User: A tyrosine in the middle of the target's N-terminal helix sits among several side chains of a 74-residue helical minibinder. The target is a cystatin domain-containing protein from Amniota.

Target sequence: MTIYYMTILYICIHELIHGNSSSISFCKPTTTKMMPGGLSETKSATPEIQKIVDEVKPQLEKKSNEKYDHFEAVKYRTQVVAGTMYFIKVHTGGDQYVHLKVFRPLPYTNDPMELSAYQTGKTKDDELTYF

Starting binder: GIMKEEMAMEMELMSPEKKIAILMGKLLKELIENAGDKKMQRKIDDKYSKEIERLFRKAHKIIDKHMLKIAAMQ

Co-folded model of the target and the binder:
């Protein structure tokens, strides 16, 4: 997918101009298998993913009119889109799950995470599909 | 089916991909022409970055449209 490589090249050019070394890790080529639409395989959540869901939790609660005492990221997928789109399965207690679509802007912008969409009423076994 | 939709996505992406390639080429050329002038290089980046980012957003909308259709097939 040409758009993926063009995005990485653009990030590299932009970071070199602005002298921002914290984003240079995006410039490293990957051997990751190319997926349709640039969507990754499902992966187990990490502490970094938990930080992402914690950051957007207030946005979810406001939009859904729900409060969540338990909010644990369990699985995720990524898509490179001049930033990163995350699709995240979050355990909200019992057998209740939500799926989040979260946009993470490029690091040099310092813009906040944005909850772009969500699905409630999910189960443990519901797949992280594109939505 | 799914393969037809993936092919349609790739075909529709050709236009913004071509435009991005042209603009990135111009950006790189002008940056090289102004090597050592950081102030000018920032102006050159600002000149091209808004349109390049607009085209990436357009490409993302195309991807999103087709990926939603593919998801509905599954």
């Amino acid at each position: 997918m040409t758009i993926y490589y063009m995005t990485i090249l653009y990030i590299c050019i932009h970071e070199l101009i602005h002298g921002n070394s914290s984003s240079i890790s995006f410039c490293k080529p990957t051997t990751t298998k190319m997926m349709p639409g640039g969507l990754s395989e499902t992966k187990s959540a990490t502490p970094e993913i938990q930080k992402i869901v914690d950051e957007v939790k207030p946005q979810l609660e406001k939009k859904s009119n729900e409060k969540y005492d338990h909010f644990e990221a369990v699985k995720y997928r990524t898509q490179v889109v001049a930033g990163t789109m995350y699709f995240i399965k979050v355990h909200t207690g019992g057998d209740q799950y939500v799926h989040l679509k979260v946009f993470r802007p490029l690091p040099y912008t310092n813009d906040p995470m944005e909850l772009s969409a969500y699905q409630t009423g999910k189960t443990k076994d519901d797949e992280l599909t594109y939505f | 089916g799914i393969m037809k939709e993936e092919m349609a996505m790739e075909m529709e992406l050709m236009s913004p991909e071509k435009k991005i390639a042209i603009l990135m080429g111009k950006l790189l050329k002008e940056l090289i022409e102004n090597a050592g002038d950081k102030k000018m290089q920032r102006k050159i980046d600002d000149k091209y970055s808004k349109e390049i980012e607009r085209l990436f957003r357009k490409a993302h909308k195309i991807i999103d449209k087709h990926m939603l259709k593919i998801a509905a097939m599954q």

What does the site look like?

Reply: That tyrosine, target Y10, touches binder M24, I52, E53 and F56. Both binder helices contact its helix, and the second continues toward target V81, K101 and Y130. The structures and binding outcomes here are all predictions, with no measured affinities behind them. Each round makes replacements in the reference, the best binder so far.

User: Round 1 makes D45→Y and E53→V in the second helix. What happens?

Reply: D45 hydrogen-bonds to target H14 and H18, and E53 to target Y10. The pair is predicted to be beneficial and becomes the reference. Y45 hydrogen-bonds to target Y10 and H14 and touches I13, I17 and Y108, while V53 meets target Y10, L106 and Y108. More buried nonpolar surface probably helps, though neither replacement is isolated.

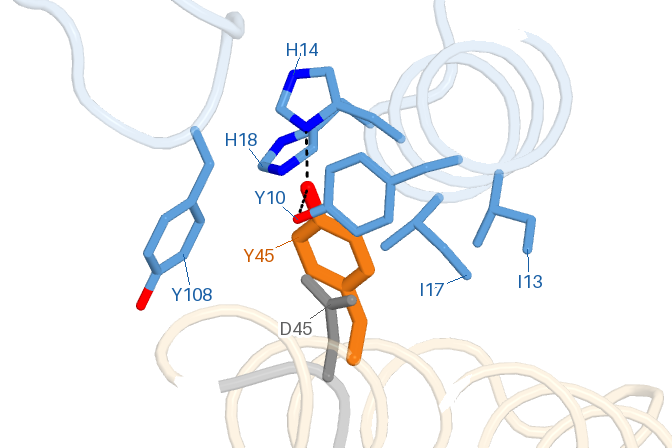
D45→Y, with the old side chain gray, the new one orange, and target residues including Y10 and H14 blue. Each close-up shows one of several predicted models, with close polar atoms joined by dashes; only those that persist from model to model count as bonds in the text.

User: Round 2 tries Y45→L and I52→R, both neighbors of target Y10.

Reply: Binding is predicted to be much weaker, and no reliable pose emerges. Leucine cannot supply tyrosine's hydrogen bonds, and arginine brings charge to a packing position; either could be responsible.

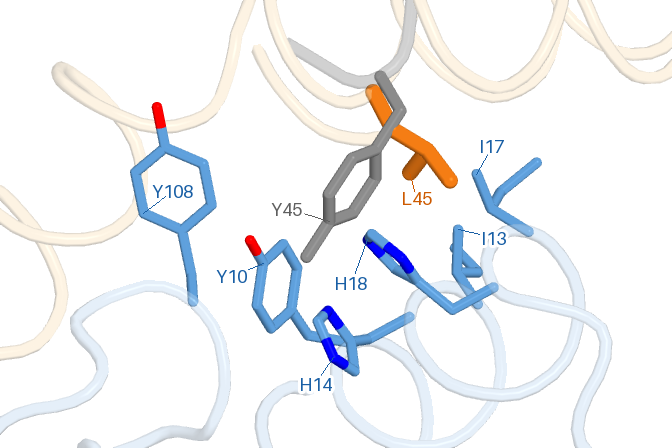
Y45→L laid onto the earlier pose, with target Y10, H14 and I17.

User: What about H60→Y in round 3?

Reply: H60, further along the second helix, touches target V81 and F103. The replacement is predicted to be deleterious. Y60 keeps target V81, reaches I3 and hydrogen-bonds to T7, but binder S49 loses its hydrogen bond to target Y10. The larger ring may disturb packing elsewhere.

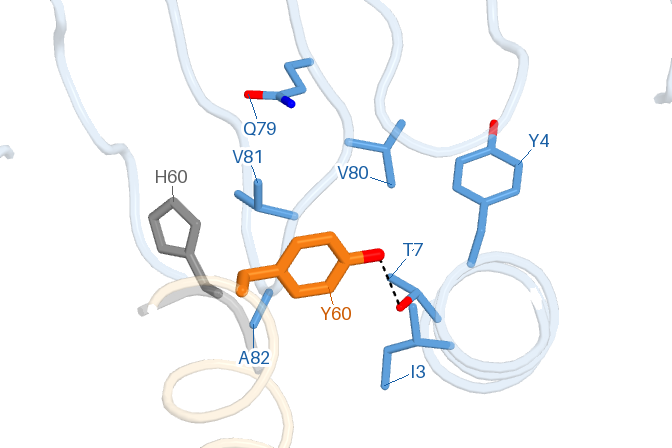
H60→Y with target I3, T7 and V81.

User: Round 4 is R57→D. The arginine forms a salt bridge with target D111.

Reply: This variant is predicted to bind more tightly and becomes the reference. D57 only grazes target A82, so the contacts do not explain the gain.

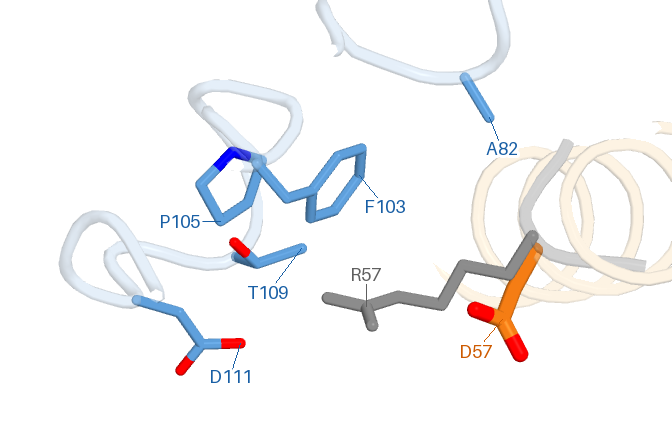
R57→D with target A82, F103 and D111.

User: Round 5 combines V53→E and I63→H.

Reply: V53 rests against target Y10 and Y108, and I63 against target V81. Together the replacements are predicted to be strongly deleterious, leaving no dependable pose. Both make a nonpolar contact polar, but this round cannot apportion the cost.

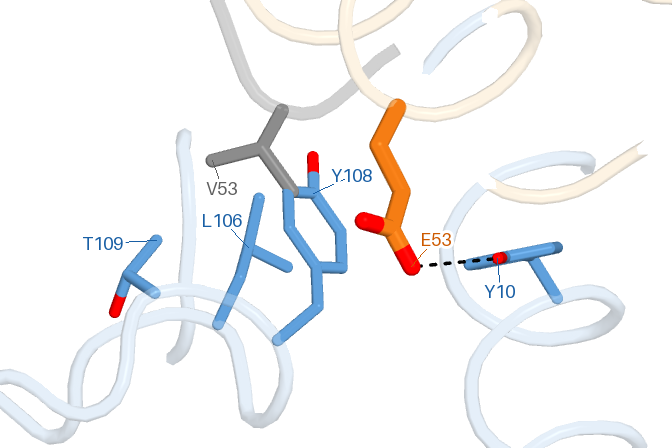
V53→E with target Y10, L106 and Y108.

User: And E17→D with A59→L in round 6?

Reply: E17, in the first helix, touches target I3 and M6; A59, in the second, also meets target I3. Far weaker binding is predicted, and the binder's placement is uncertain. Aspartate may be too short, or leucine too bulky for alanine's space.

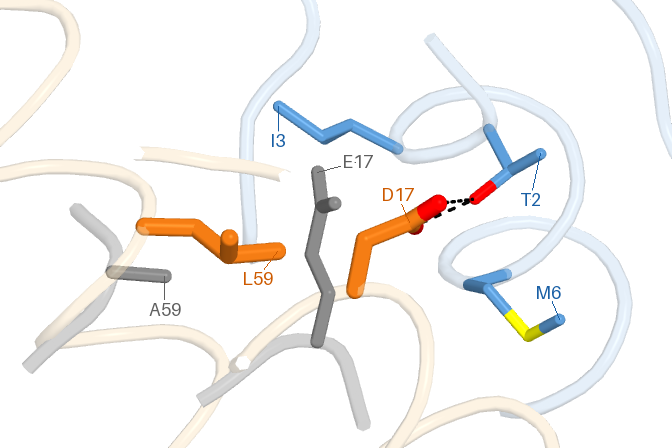
E17→D and A59→L with target T2, I3 and M6.

User: Round 7 repeats H60→Y, now alongside D57. Here H60 touches target F103.

Reply: It is predicted to be strongly deleterious. Y60 hydrogen-bonds to target T7 and contacts I3, Y4 and V80 through A82, while binder I63 leaves target V81 and binder A71 leaves target Y130. The ring may gain its contacts by displacing the helix.

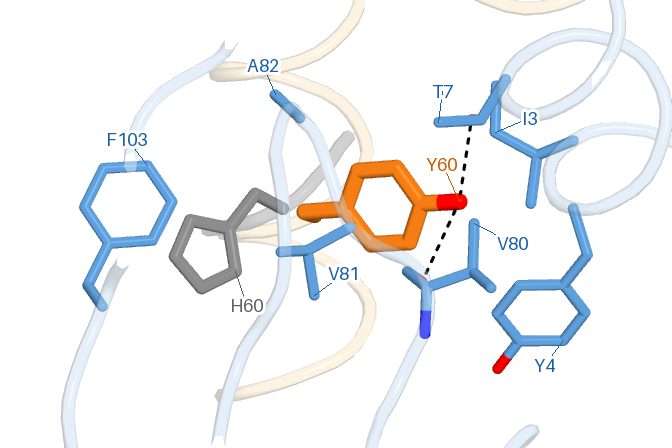
H60→Y with target Y4, T7, V81 and F103.

User: Round 8 brings L28→R and K38→I.

Reply: L28, in the first helix, lies against target I13; K38 has no consistent partner. The variant is predicted to bind much more weakly, with no trustworthy pose. Charge beside the target's isoleucine is a plausible cause, though untested alone.

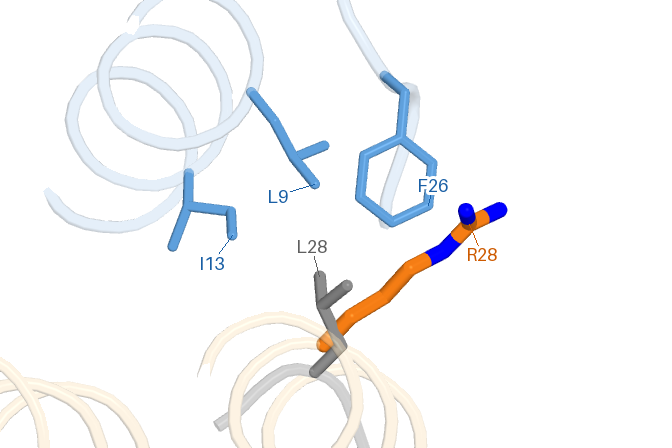
L28→R with target L9, I13 and F26.

User: How do Y45→M and K50→M fare in round 9?

Reply: Y45 hydrogen-bonds to target Y10 and H14, while K50 just brushes target Y108. A large loss of binding is predicted. M45 still touches target Y10, I13, H14 and I17 but forms neither hydrogen bond, and M50 stays peripheral. Nonpolar contact alone seems insufficient at position 45.

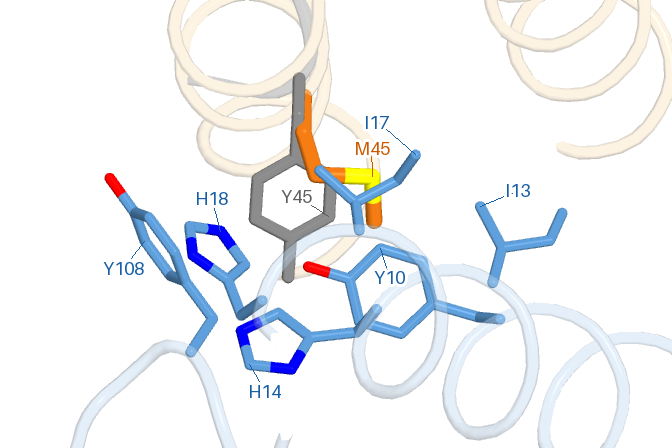
Y45→M with target Y10, I13, H14 and I17.

User: Round 10 makes I63→H alone, beside target V81.

Reply: It is predicted to be strongly deleterious, and no convincing pose results. Histidine may fit this nonpolar contact poorly in the current reference, which could account for round 5.

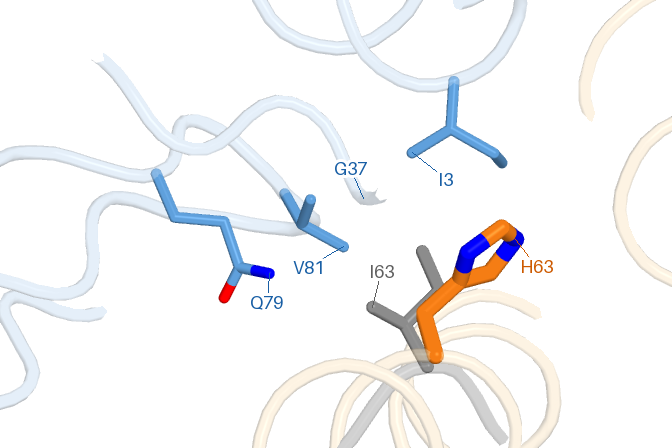
I63→H laid onto the earlier pose, with target G37, Q79 and V81.

User: Round 11 pairs Y45→F with L68→K.

Reply: Y45 bonds through its hydroxyl to target Y10 and H14; L68, near the binder's end, touches target Y130 and F131. The pair is predicted to bind more weakly. F45 retains much of the packing without the hydrogen bonds. K68 keeps both aromatic partners but approaches the positive target K101. The missing hydroxyl, charge repulsion or both may contribute.

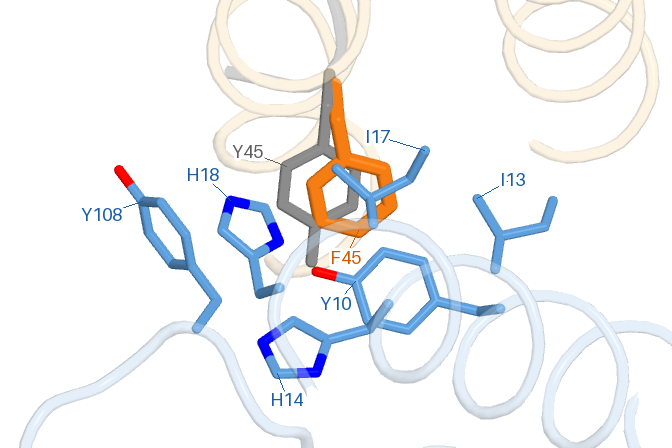
Y45→F with target Y10, H14 and H18.

User: What do E6→F and R42→V do in round 12?

Reply: E6 touches target P36; R42 contacts target I17 and H18, hydrogen-bonding to the I17 backbone. The combination is predicted to be deleterious. F6 keeps the same partner, while V42 scarcely reaches target I17. Binder K38 takes over the backbone bond, perhaps without fully compensating.

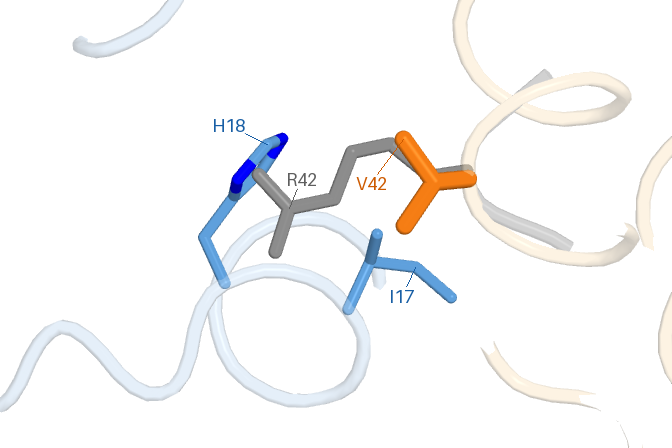
R42→V with target I17 and H18.

User: Round 13 makes I20→M, M24→Y and S49→Y.

Reply: In the first helix, I20 touches target M6, and M24 target L9 and Y10. In the second, S49 hydrogen-bonds to target Y10. Predicted binding falls sharply. M20 adds target I3, Y24 bonds to the target backbone but leaves L9, and Y49 touches target Y10 without serine's hydrogen bond. Binder V53 loses its packing, suggesting that the added rings crowd this region.

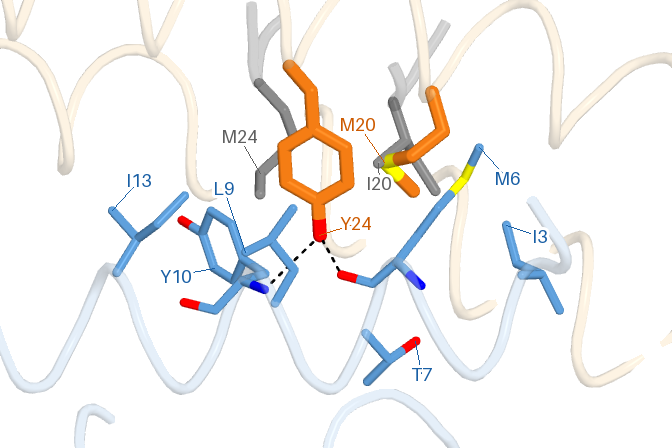
M24→Y and I20→M with target M6, L9 and Y10.

User: Round 14 tries V53→E with L68→Q.

Reply: V53 touches target Y10 and Y108, and L68 target Y130 and F131. The pair is predicted to be beneficial, and both enter the reference. E53 regains its hydrogen bond to target Y10, Q68 keeps both aromatic contacts without adding charge, and binder E17 gains a bond to the target I3 backbone. Any of these may help. Glutamate at 53 is evidently tolerated, further implicating I63→H in round 5.

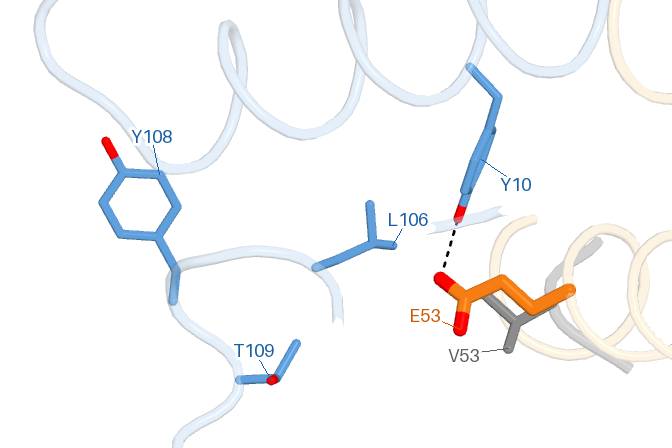
V53→E with target Y10 and Y108.

User: Round 15 combines M40→A and H60→Y.

Reply: M40 has no lasting target contact, and H60 touches target V81. The variant is predicted to bind far more weakly. A40 stays uninvolved, and Y60 again bonds to target T7, while binder D64 and A71 lose packing against target Y130. The helix's far end may be loosened.

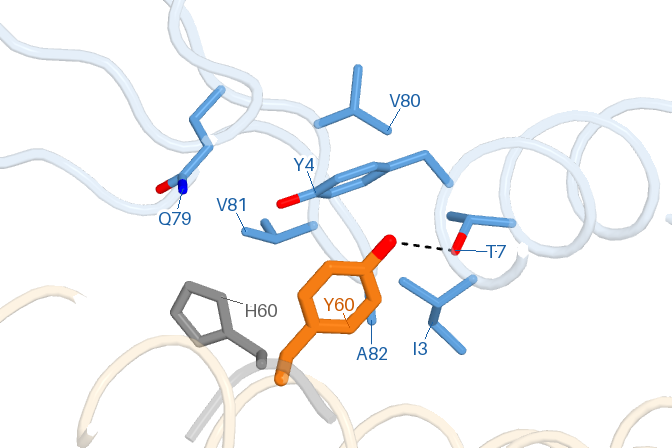
H60→Y with target I3, Y4, T7 and V81.

User: What about E17→G and A21→R in round 16?

Reply: E17 touches target I3 and M6 and bonds to the I3 backbone; A21 skims target M6. The pair is predicted to be highly deleterious. R21 reaches target M6, but G17 gives up nearly all contact. Glycine might also destabilize the first helix.

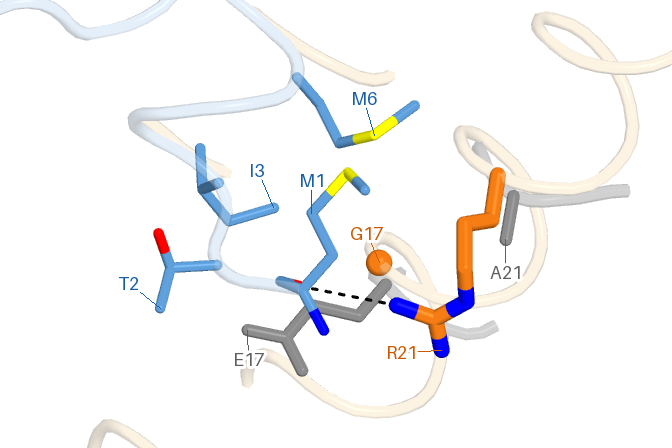
E17→G and A21→R with target T2, I3 and M6.

User: Round 17 joins H60→Y and I63→H.

Reply: H60 touches target V81, and I63 now meets target Y4 and G37. Much weaker binding is predicted. Y60 hydrogen-bonds to target T7 and the V81 backbone, and H63 to target Y4, but binder E17 loses its hold on target I3. The new bonds may come at the expense of the overall fit.

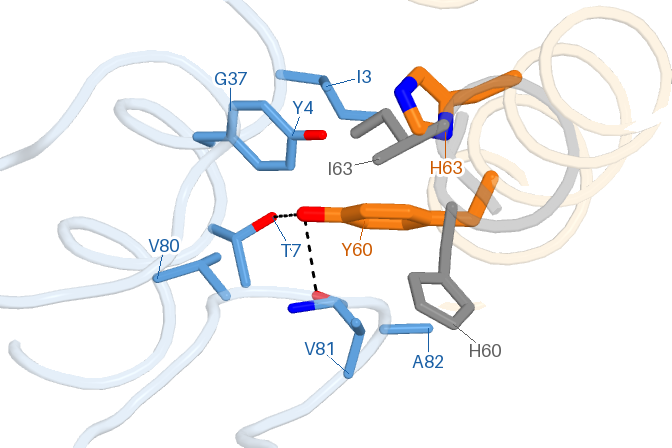
H60→Y and I63→H with target Y4, T7 and V81.

User: Round 18 makes D57→R, H60→Y and I63→H.

Reply: D57 has no stable partner, H60 touches target V81, and I63 target Y4 and G37. This variant is predicted to bind more tightly and becomes the reference. R57 lies against target F103, and Y60 bonds to target T7. H63 bonds to target Y4 and touches G37 and Y130, while binder D64 trades its hydrogen bond to target Y130 for one to Q79.

Only R57 separates this design from round 17, so it makes the difference here, perhaps by seating the helix so that both rings fit. Yet removing it helps in round 4, and it does not rescue Y60 in round 3. Its value appears to depend on its neighbors.

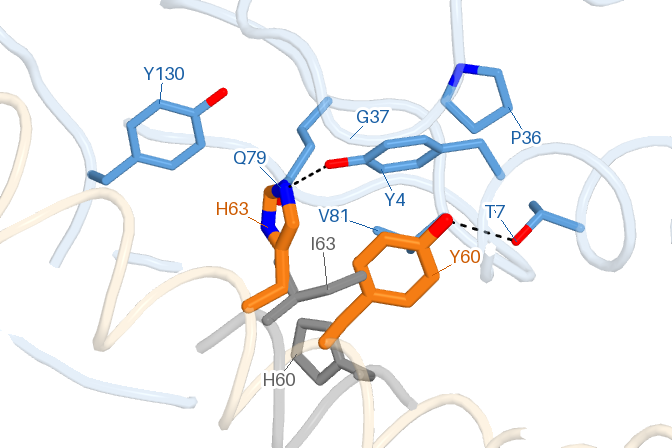
H60→Y and I63→H with target Y4, T7, G37 and Y130.

User: Round 19 tries E53→F and D64→E.

Reply: E53 hydrogen-bonds to target Y10, though it lies near the similarly charged target D111. D64 forms a salt bridge with target K101 and bonds to Q79. The pair is predicted to be strongly deleterious, with no reliable pose. Phenylalanine may crowd target Y10, or the longer glutamate may misalign the polar contacts.

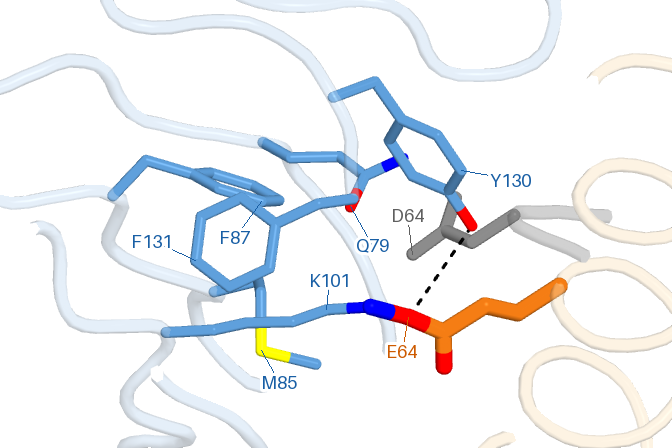
D64→E with target Q79, K101 and Y130.

User: Which design is best overall?

Reply: The round 18 design, which has a confidently modelled interface and is predicted to bind far more tightly than the start. It carries D45→Y, H60→Y, I63→H and L68→Q, with positions 53 and 57 back at their original residues.

Final binder: GIMKEEMAMEMELMSPEKKIAILMGKLLKELIENAGDKKMQRKIYDKYSKEIERLFRKAYKIHDKHMQKIAAMQ

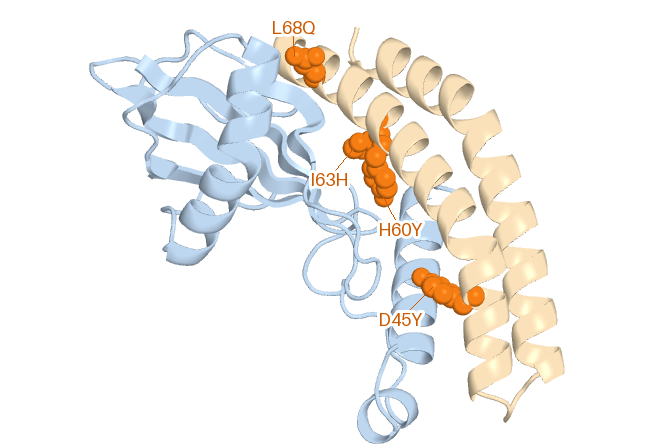
The final complex, with the target pale blue, the binder pale orange and side chains that differ from the start as orange spheres.

User: What does this target want from a binder?

Reply: The predictions favor nonpolar cover for the target's N-terminal helix, supplied by binder I20, M24, L27, L28, I52, F56 and A59. They favor tyrosine at 45, which combines packing with hydrogen bonds to target Y10 and H14. Binder E17 holds the target I3 backbone, E53 bonds to target Y10, D64 pairs with target K101, and neutral Q68 lies against target Y130 and F131. Most of these preferences rest on contacts and combined replacements.

Binder R57, Y60 and H63 are favored as a set, since either ring is predicted to be deleterious in every other combination tried. The predictions also argue against arginine in the nonpolar face, extra rings around target Y10, positive charge near target K101, and shorter side chains at binder positions 17 and 42. New local contacts seem to help only when the rest of the interface can accommodate them.